Student: The target is a bacterial DUF6966 domain-containing protein, perhaps just one domain of it, and the binder is an 81-residue minibinder. Here are the sequences.
Target: MKYDQQLEELISLLLQSSENHWANYFTEALYLYNSGEKNKSYKKVLGAYGGMGSFNDIGLNFITNEEVERVLEIKKWLYSYSKKHKKNIFGF
Starting binder: SEEEILEPIFLKIFERAARRYKLTDEKAKERYLEAFLELLREKLKEFAKKPGKEGAVKLLNEFILEINKAAREERRRIEAQ

Predicted structure:
């Protein structure tokens, strides 16, 4: 399972749901990853969960129940992957 | 440059969306390719007018939206057969 592929799918589903703020947020993470700044991408993704209850509270409108389940699956996968691969230069 | 970063990303997204929507029909593939080439040209022209990271991210967002719409439309045509 590829990190950038999961981000692309998440972004597409968020755009379908009219969640433009979060779609742009994760598009920045995708851009960072593909430009070679992988650690910054992982930190960007994790930032959506730790201090950003709004991503955990978003409504997923205009997509099917299967697509909602896919979003939730990707959320879980991206968190685990990013946490495992993030490097802390200054601790924490 | 941002342009050198974007072009490979656009191609990758194009190929992945085709796989995601199982575009197996030859006519569907042809229409999808035409849509991609037109969209690619449009987005690269728009980028040339407003280069920079913020512009690149905006165009990447728009490309993801539009190419997946094109793939879904071709998927619907396949299913209507």
């Amino acid at each position: 399972m590829k990190y950038d592929q999961q981000l692309e799918e998440l972004i597409s589903l968020l755009l379908q749901s009219s969640e433009n703020h979060w779609a742009n947020y994760f598009t920045e993470a995708l851009y960072l990853y593909n430009s070679g700044e992988k650690n910054k991408s992982y930190k960007k993704v994790l930032g959506a969960y730790g201090g950003m209850g709004s991503f955990n509270d978003i409504g997923l409108n205009f997509i099917t129940n299967e697509e909602v389940e896919r979003v939730l699956e990707i959320k879980k996968w991206l968190y685990s992957y990013s946490k495992k691969h993030k490097k802390n230069i200054f601790g924490f | 440059s941002e342009e050198e970063i974007l072009e490979p990303i656009f191609l990758k997204i194009f190929e992945r969306a085709a796989r995601r929507y199982k575009l197996t029909d030859e006519k569907a593939k042809e229409r999808y390719l035409e849509a991609f080439l037109e969209l690619l040209r449009e987005k690269l022209k728009e980028f040339a007018k407003k280069p920079g990271k913020e512009g690149a991210v905006k165009l990447l967002n728009e490309f993801i939206l539009e190419i997946n719409k094109a793939a879904r439309e071709e998927r619907r045509r396949i299913e209507a057969q």
What does the target's site look like?

Tutor: It is mostly helical. Its center is greasy, with Ile11, Leu15, Leu30 and Tyr31. Around that lie acidic residues (Asp4, Glu8, Glu9) and polar ones (Ser12, Gln16, Asn34, Ser35). The binder covers it with helices 1 and 3. Every structure here is a model, and every effect on binding is a computed judgment, based on how a structure predictor scored the interface; nothing was measured.

Student: Let me start with K12Y + N61Q. Binder Lys12, on helix 1, forms a salt bridge with target Asp4, and Asn61, on helix 3, packs against target Thr27. What happens?

Tutor: The pair is predicted to be strongly deleterious, so the starting design remains the current lead. The model finds no reliable placement, so the new contacts can't be read. Tyr lacks the charge that pairs with Asp4, which may contribute, but the two mutations can't be separated.

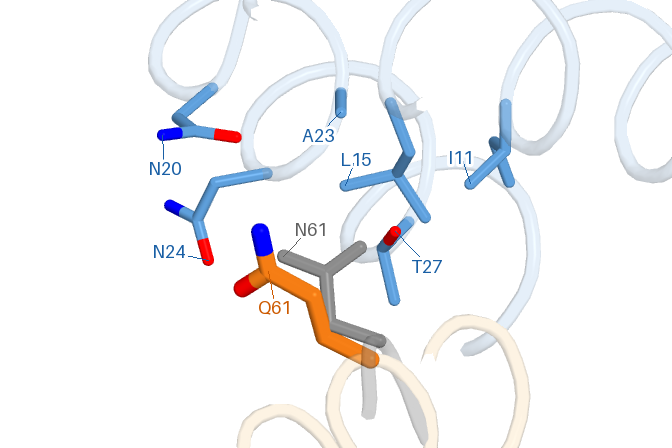
Close-up of N61Q near target Leu15, Ala23, Asn24 and Thr27, with the old side chain gray, the new one orange and the target's residues blue. These views use one predicted model apiece and draw its polar contacts as dashes; the discussion ignores those that don't recur across predictions.

Student: What about I5L + L65I? Binder Ile5 touches target Tyr31 and Ser35 from helix 1; Leu65 touches target Leu15 from helix 3.

Tutor: The modelled interface deteriorates sharply, and the lead stands. Both swaps keep a greasy side chain of similar size, so polarity can't be the reason. Shape might be, but with no dependable pose, the contacts don't explain it.

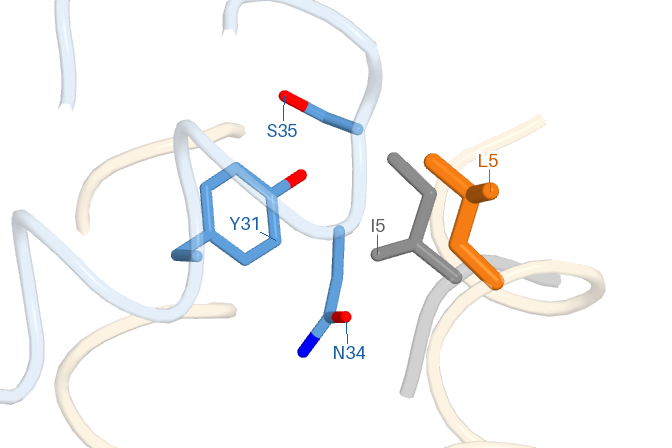
Close-up of I5L beside target Tyr31, Asn34 and Ser35.

Student: Then K12R + K53H? Arg keeps the positive charge opposite target Asp4, while Lys53 lies against target Tyr31.

Tutor: This design far underperforms the current lead in silico, and neither mutation is kept. Since K12R preserves the charge, charge loss there can't be the explanation. The binding pose is again uncertain, leaving the cause open.

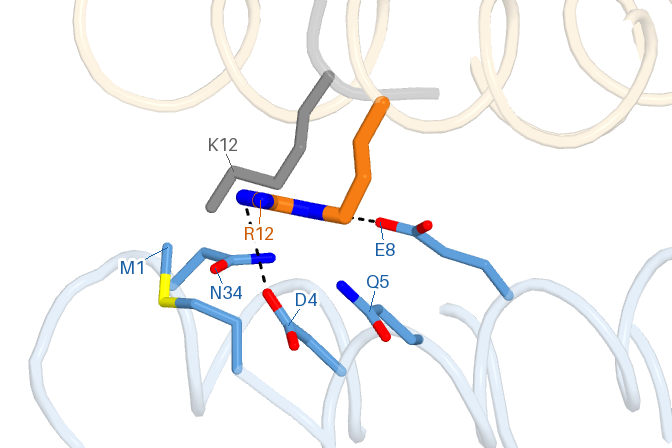
Close-up of K12R near target Asp4, Gln5 and Glu8.

Student: R20Q + N68E moves to the edges. Binder Arg20 only grazes target Glu9, and Asn68 only grazes target Ser12.

Tutor: Even so, it is computed to be highly unfavorable, and the lead is unchanged. No trustworthy contacts emerge for either new residue. One inference is that removing a positive charge and adding a negative one suits this acidic surface poorly, though the pair can't be split.

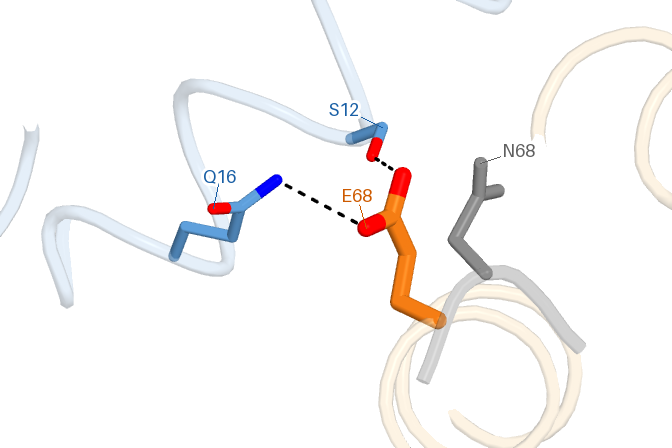
Close-up of N68E near target Ser12 and Gln16.

Student: And R20A + L60H? Leu60 sits mid-helix 3, against target Thr27, Leu30 and Tyr31.

Tutor: Binding is predicted to diminish greatly, so both mutations are dropped. His is more polar than Leu, which probably fits a greasy patch less well. R20A also removes a charge near Glu9, and the model offers no firm pose to weigh one against the other.

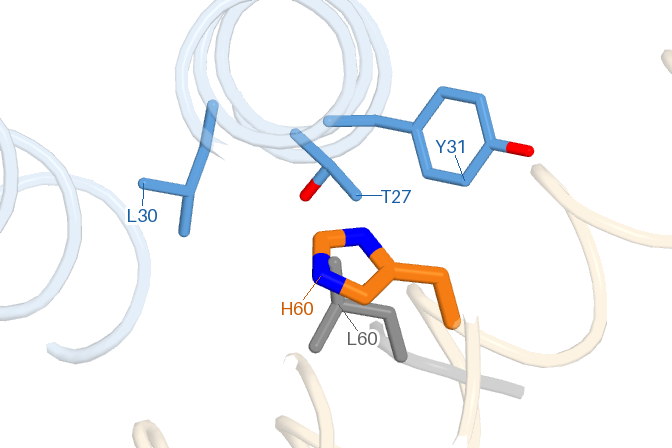
Close-up of L60H facing target Thr27, Leu30 and Tyr31.

Student: Next is L6F + R16N. Leu6 is just within reach of target Tyr31, while Arg16 has salt bridges to target Asp4 and Glu8, though it also sits near the like-charged Lys2.

Tutor: This one underperforms in silico, and the lead stays put. Phe6 does gain packing on Tyr31, and Asn16 keeps contact with Gln5 and Glu8, including a hydrogen bond to Glu8. But both salt bridges vanish, and binder Ile5 loses Tyr31 and Ser35. A neutral Asn probably can't replace Arg's charge here.

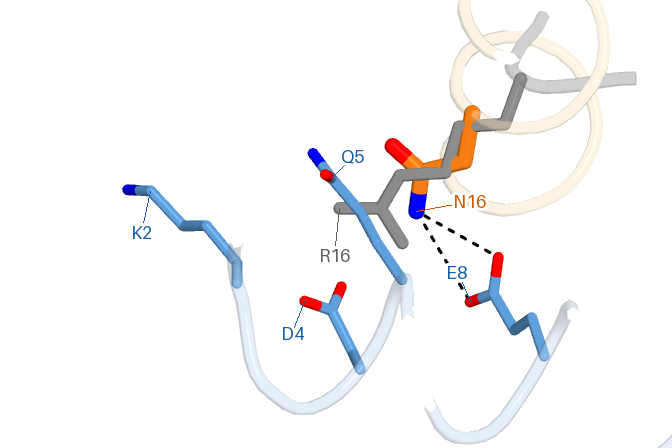
Close-up of R16N near target Lys2, Asp4, Gln5 and Glu8.

Student: How about I13R + I64L? Ile13 rests on target Glu8; Ile64 fills in against target Ile11, Ser12 and Leu15.

Tutor: The pair is predicted to be severely deleterious, and the lead holds. On paper, Arg13 could pair with Glu8, yet no confident arrangement appears. A long charged residue may disturb the packing around it, but I64L could matter as well.

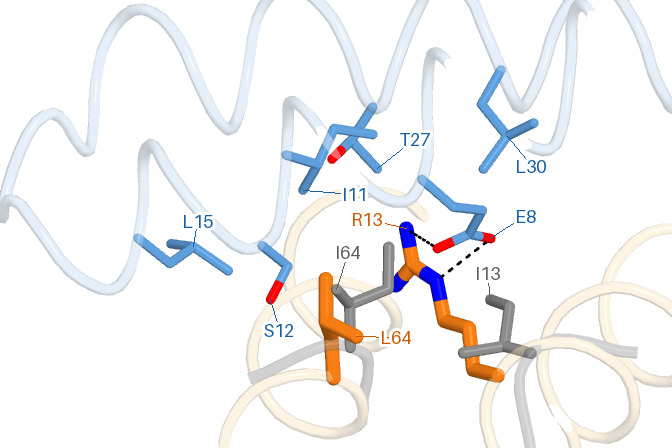
Close-up of I64L and I13R, with target Glu8, Ile11, Ser12 and Leu15 among the residues drawn.

Student: R20N + R72L, then. Arg72, late in helix 3, packs on target Gln16 and hydrogen-bonds to it.

Tutor: The modelled interface deteriorates, so the lead keeps both arginines. Neither new residue holds a steady contact with the target. Leu can't form a side-chain hydrogen bond to Gln16, a likely part of the loss. Arg16 also no longer sits near Lys2, but shedding that like-charge clash doesn't rescue the design.

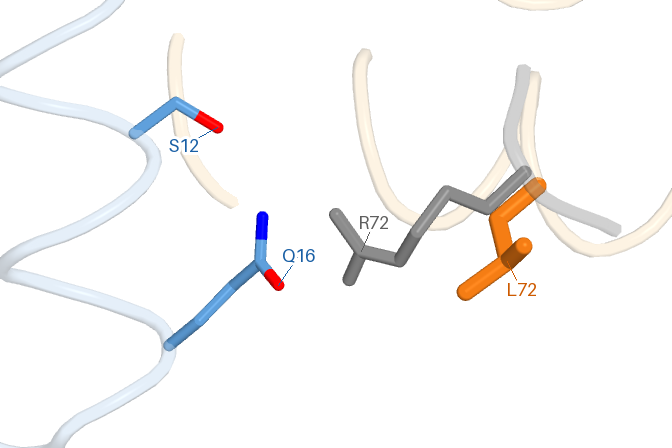
Close-up of R72L near target Ser12 and Gln16.

Student: What does E2S + R16L do? Glu2 lies at the start of helix 1 and lightly touches target Tyr31.

Tutor: It is computed to be unfavorable, and neither mutation is adopted. Ser2 touches Tyr31 as lightly as Glu2 did. Leu16 keeps only Gln5, losing the salt bridges to Asp4 and Glu8. Binder Arg20 and Asn68 both pick up Glu8, apparently without making up the difference. An uncharged side chain seems a poor match for two acids.

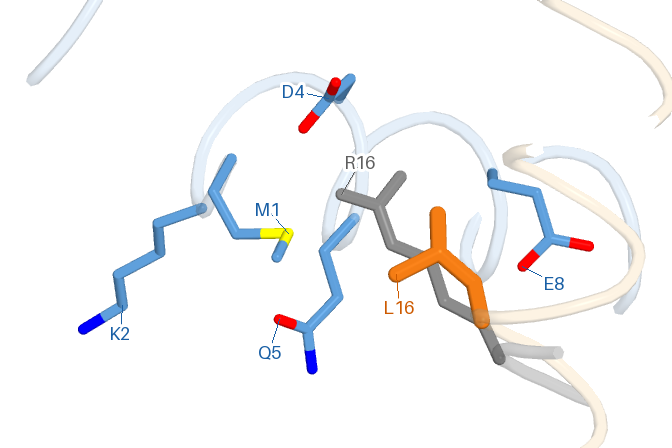
Close-up of R16L near target Lys2, Asp4, Gln5 and Glu8.

Student: And I5N + R72S?

Tutor: Predicted binding is diminished, and the lead is retained. Ile5 gives up Tyr31 and Ser35, Arg72 gives up Gln16, and neither replacement makes steady contact. Both new side chains are smaller or more polar than the old, which plausibly costs reach or packing, but the shares are unknown.

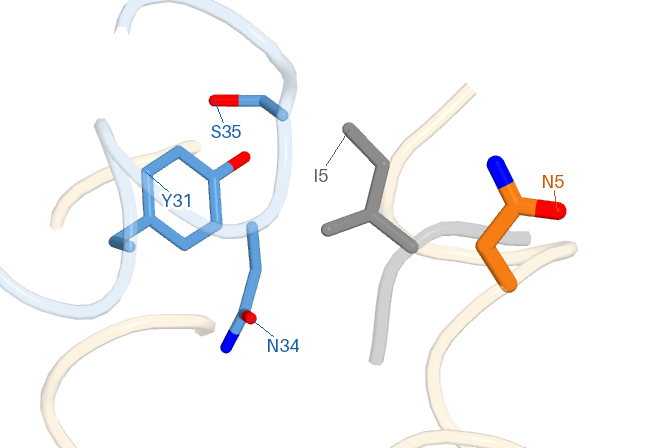
Close-up of I5N near target Tyr31, Asn34 and Ser35.

Student: Now E2H + N61L, with His near target Tyr31 and Leu near target Thr27.

Tutor: This pair is predicted to boost binding, and it becomes the current lead. His2 packs on Tyr31 and hydrogen-bonds to it, where Glu2 only brushed it. Leu61 reaches Leu15, Ala23 and Asn24 as well as Thr27. A greasy side chain likely suits that pocket better than Asn, though the two gains arrive together.

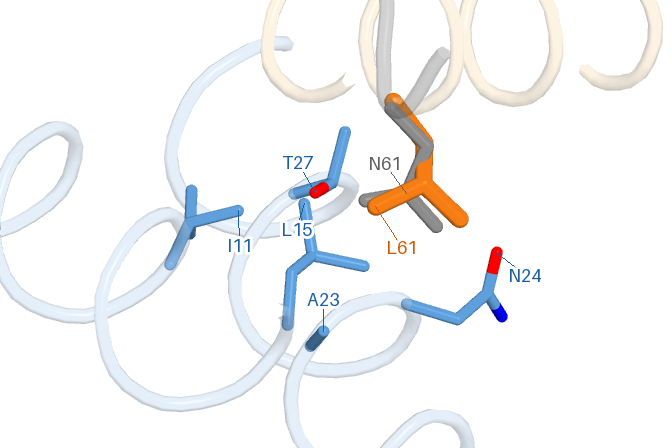
Close-up of N61L near target Leu15, Ala23, Asn24 and Thr27.

Student: Building on that lead, what about K53R + L65A?

Tutor: It is predicted to be neutral, so the lead stays as it is. Arg53 still packs on Tyr31, as Lys53 did, while the smaller Ala65 only just meets Leu15. Keeping a long, positive side chain at 53 may explain the steadiness there.

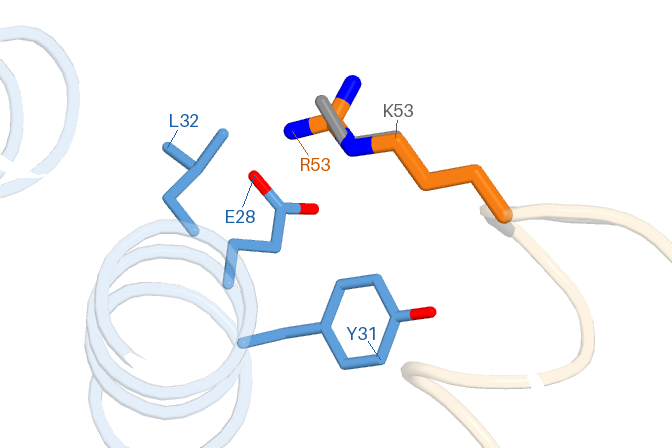
Close-up of K53R near target Glu28, Tyr31 and Leu32.

Student: I9V + R16E? Ile9 packs on target Asn34, and Glu reverses the charge at 16.

Tutor: The design falls far behind the lead in silico, and is set aside. The model gives no reliable pose. Glu16 would put a negative charge opposite Asp4 and Glu8, so repulsion is a reasonable suspect, with I9V's share unknown.

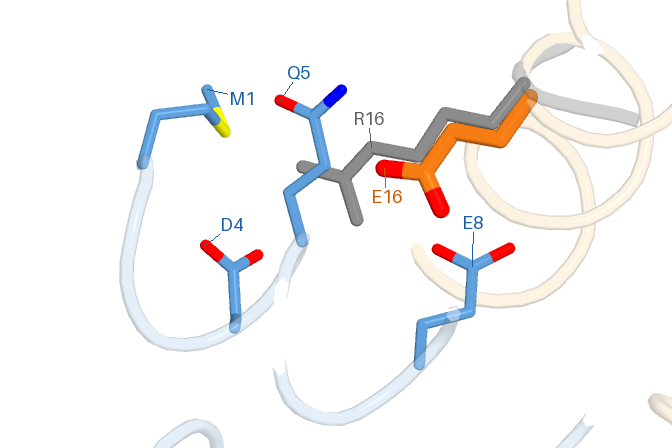
Close-up of R16E, laid onto the earlier design's pose, near target Asp4, Gln5 and Glu8.

Student: Suppose position 16 is greasy instead: I5L + R16I.

Tutor: The modelled interface deteriorates again, and the lead is kept. Ile16 still packs on Gln5 and Glu8 but has no salt bridges. Leu5 keeps Ser35 and loses Tyr31, as does binder Leu6. Ile9 gains Tyr31, Arg20 gains Glu9 and Asn68 gains Glu8, yet the sum is worse, perhaps because Arg16's charge is missing.

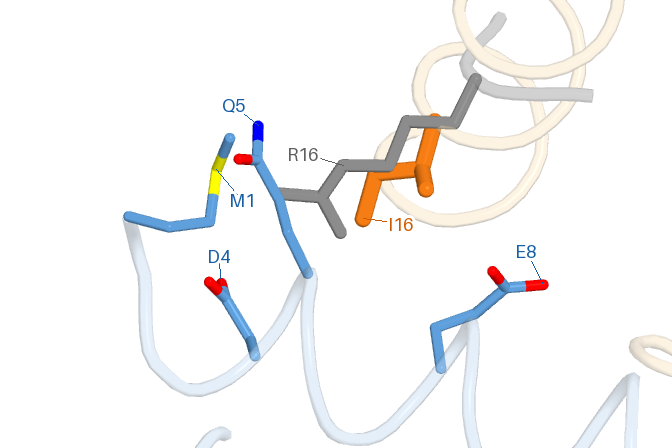
Close-up of R16I near target Asp4, Gln5 and Glu8.

Student: I9S + N68T places small hydroxyl residues near target Asn34 and Ser12.

Tutor: Together they are computed to be favorable, and this design takes over as the current lead. Ser9 replaces packing on Asn34 with a hydrogen bond to it. Thr68 packs on Ser12 and hydrogen-bonds to it, where Asn68 barely met it. Arg20 also forms a salt bridge with Glu9. Some packing by His2, Arg16 and Ile64 is lost. Small polar groups seem to suit these polar neighbors, but the pair can't be divided.

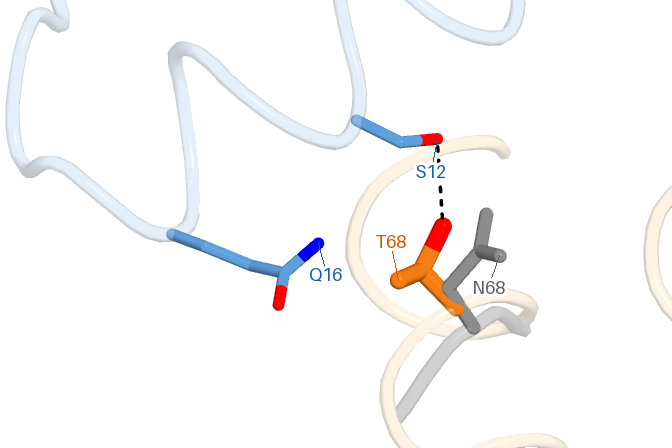
Close-up of N68T near target Ser12 and Gln16.

Student: And from there, R16Y + K53E?

Tutor: It is predicted to be markedly deleterious, so the lead is unchanged. Tyr16 can't form Arg's salt bridges, and Glu53 reverses a charge beside Tyr31. Either could hurt; without a confident pose, the model can't say which.

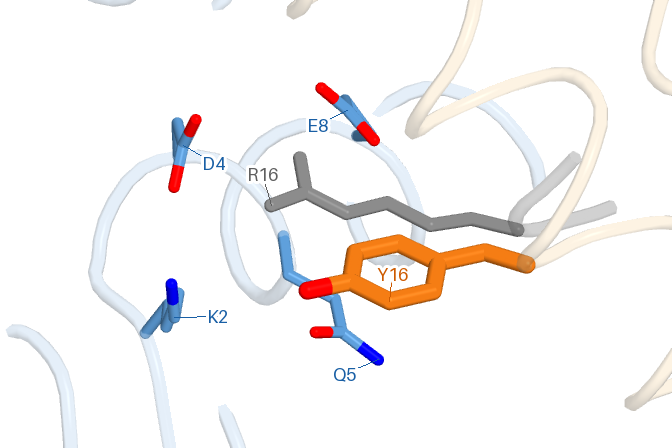
Close-up of R16Y, laid onto the earlier design's pose, near target Asp4, Gln5 and Glu8.

Student: So which design finishes best?

Tutor: The one carrying E2H + N61L + I9S + N68T, predicted to be far better than the start.
Final binder: SHEEILEPSFLKIFERAARRYKLTDEKAKERYLEAFLELLREKLKEFAKKPGKEGAVKLLLEFILEITKAAREERRRIEAQ

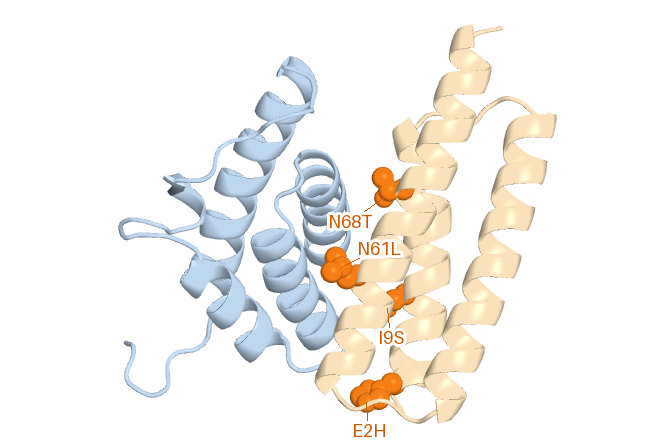
The whole final complex, target pale blue and binder pale orange, with the side chains that differ from the start as orange spheres.

Student: What does this target want from a binder?

Tutor: The predictions favor a greasy helix 3 core: Val57 and Leu60 against target Thr27 and Tyr31, Leu61 reaching Leu15 and Ala23, and Ile64 on Ile11. Position 65 looks more tolerant, since Ala there, alongside K53R, is neutral, though Ile did badly in another pair. At 53, Lys or Arg appears suitable; His and Glu came with large predicted losses, each in a pair.

On helix 1, keep Arg16 facing Asp4 and Glu8. Asn, Leu, Ile, Tyr and Glu all underperform there, though always with a partner mutation. Arg20 near Glu9 and Arg72 near Gln16 and Glu67 also look worth keeping, with the same caution. Ile5 is best left alone, as neither Leu nor Asn helped in its pairs.

At the polar edges, His2 suits Tyr31, Ser9 suits Asn34 and Thr68 suits Ser12. Avoid adding negative charge near the target's acids, or polar groups in the greasy center. These remain modelled preferences, and whether any design truly binds is unknown.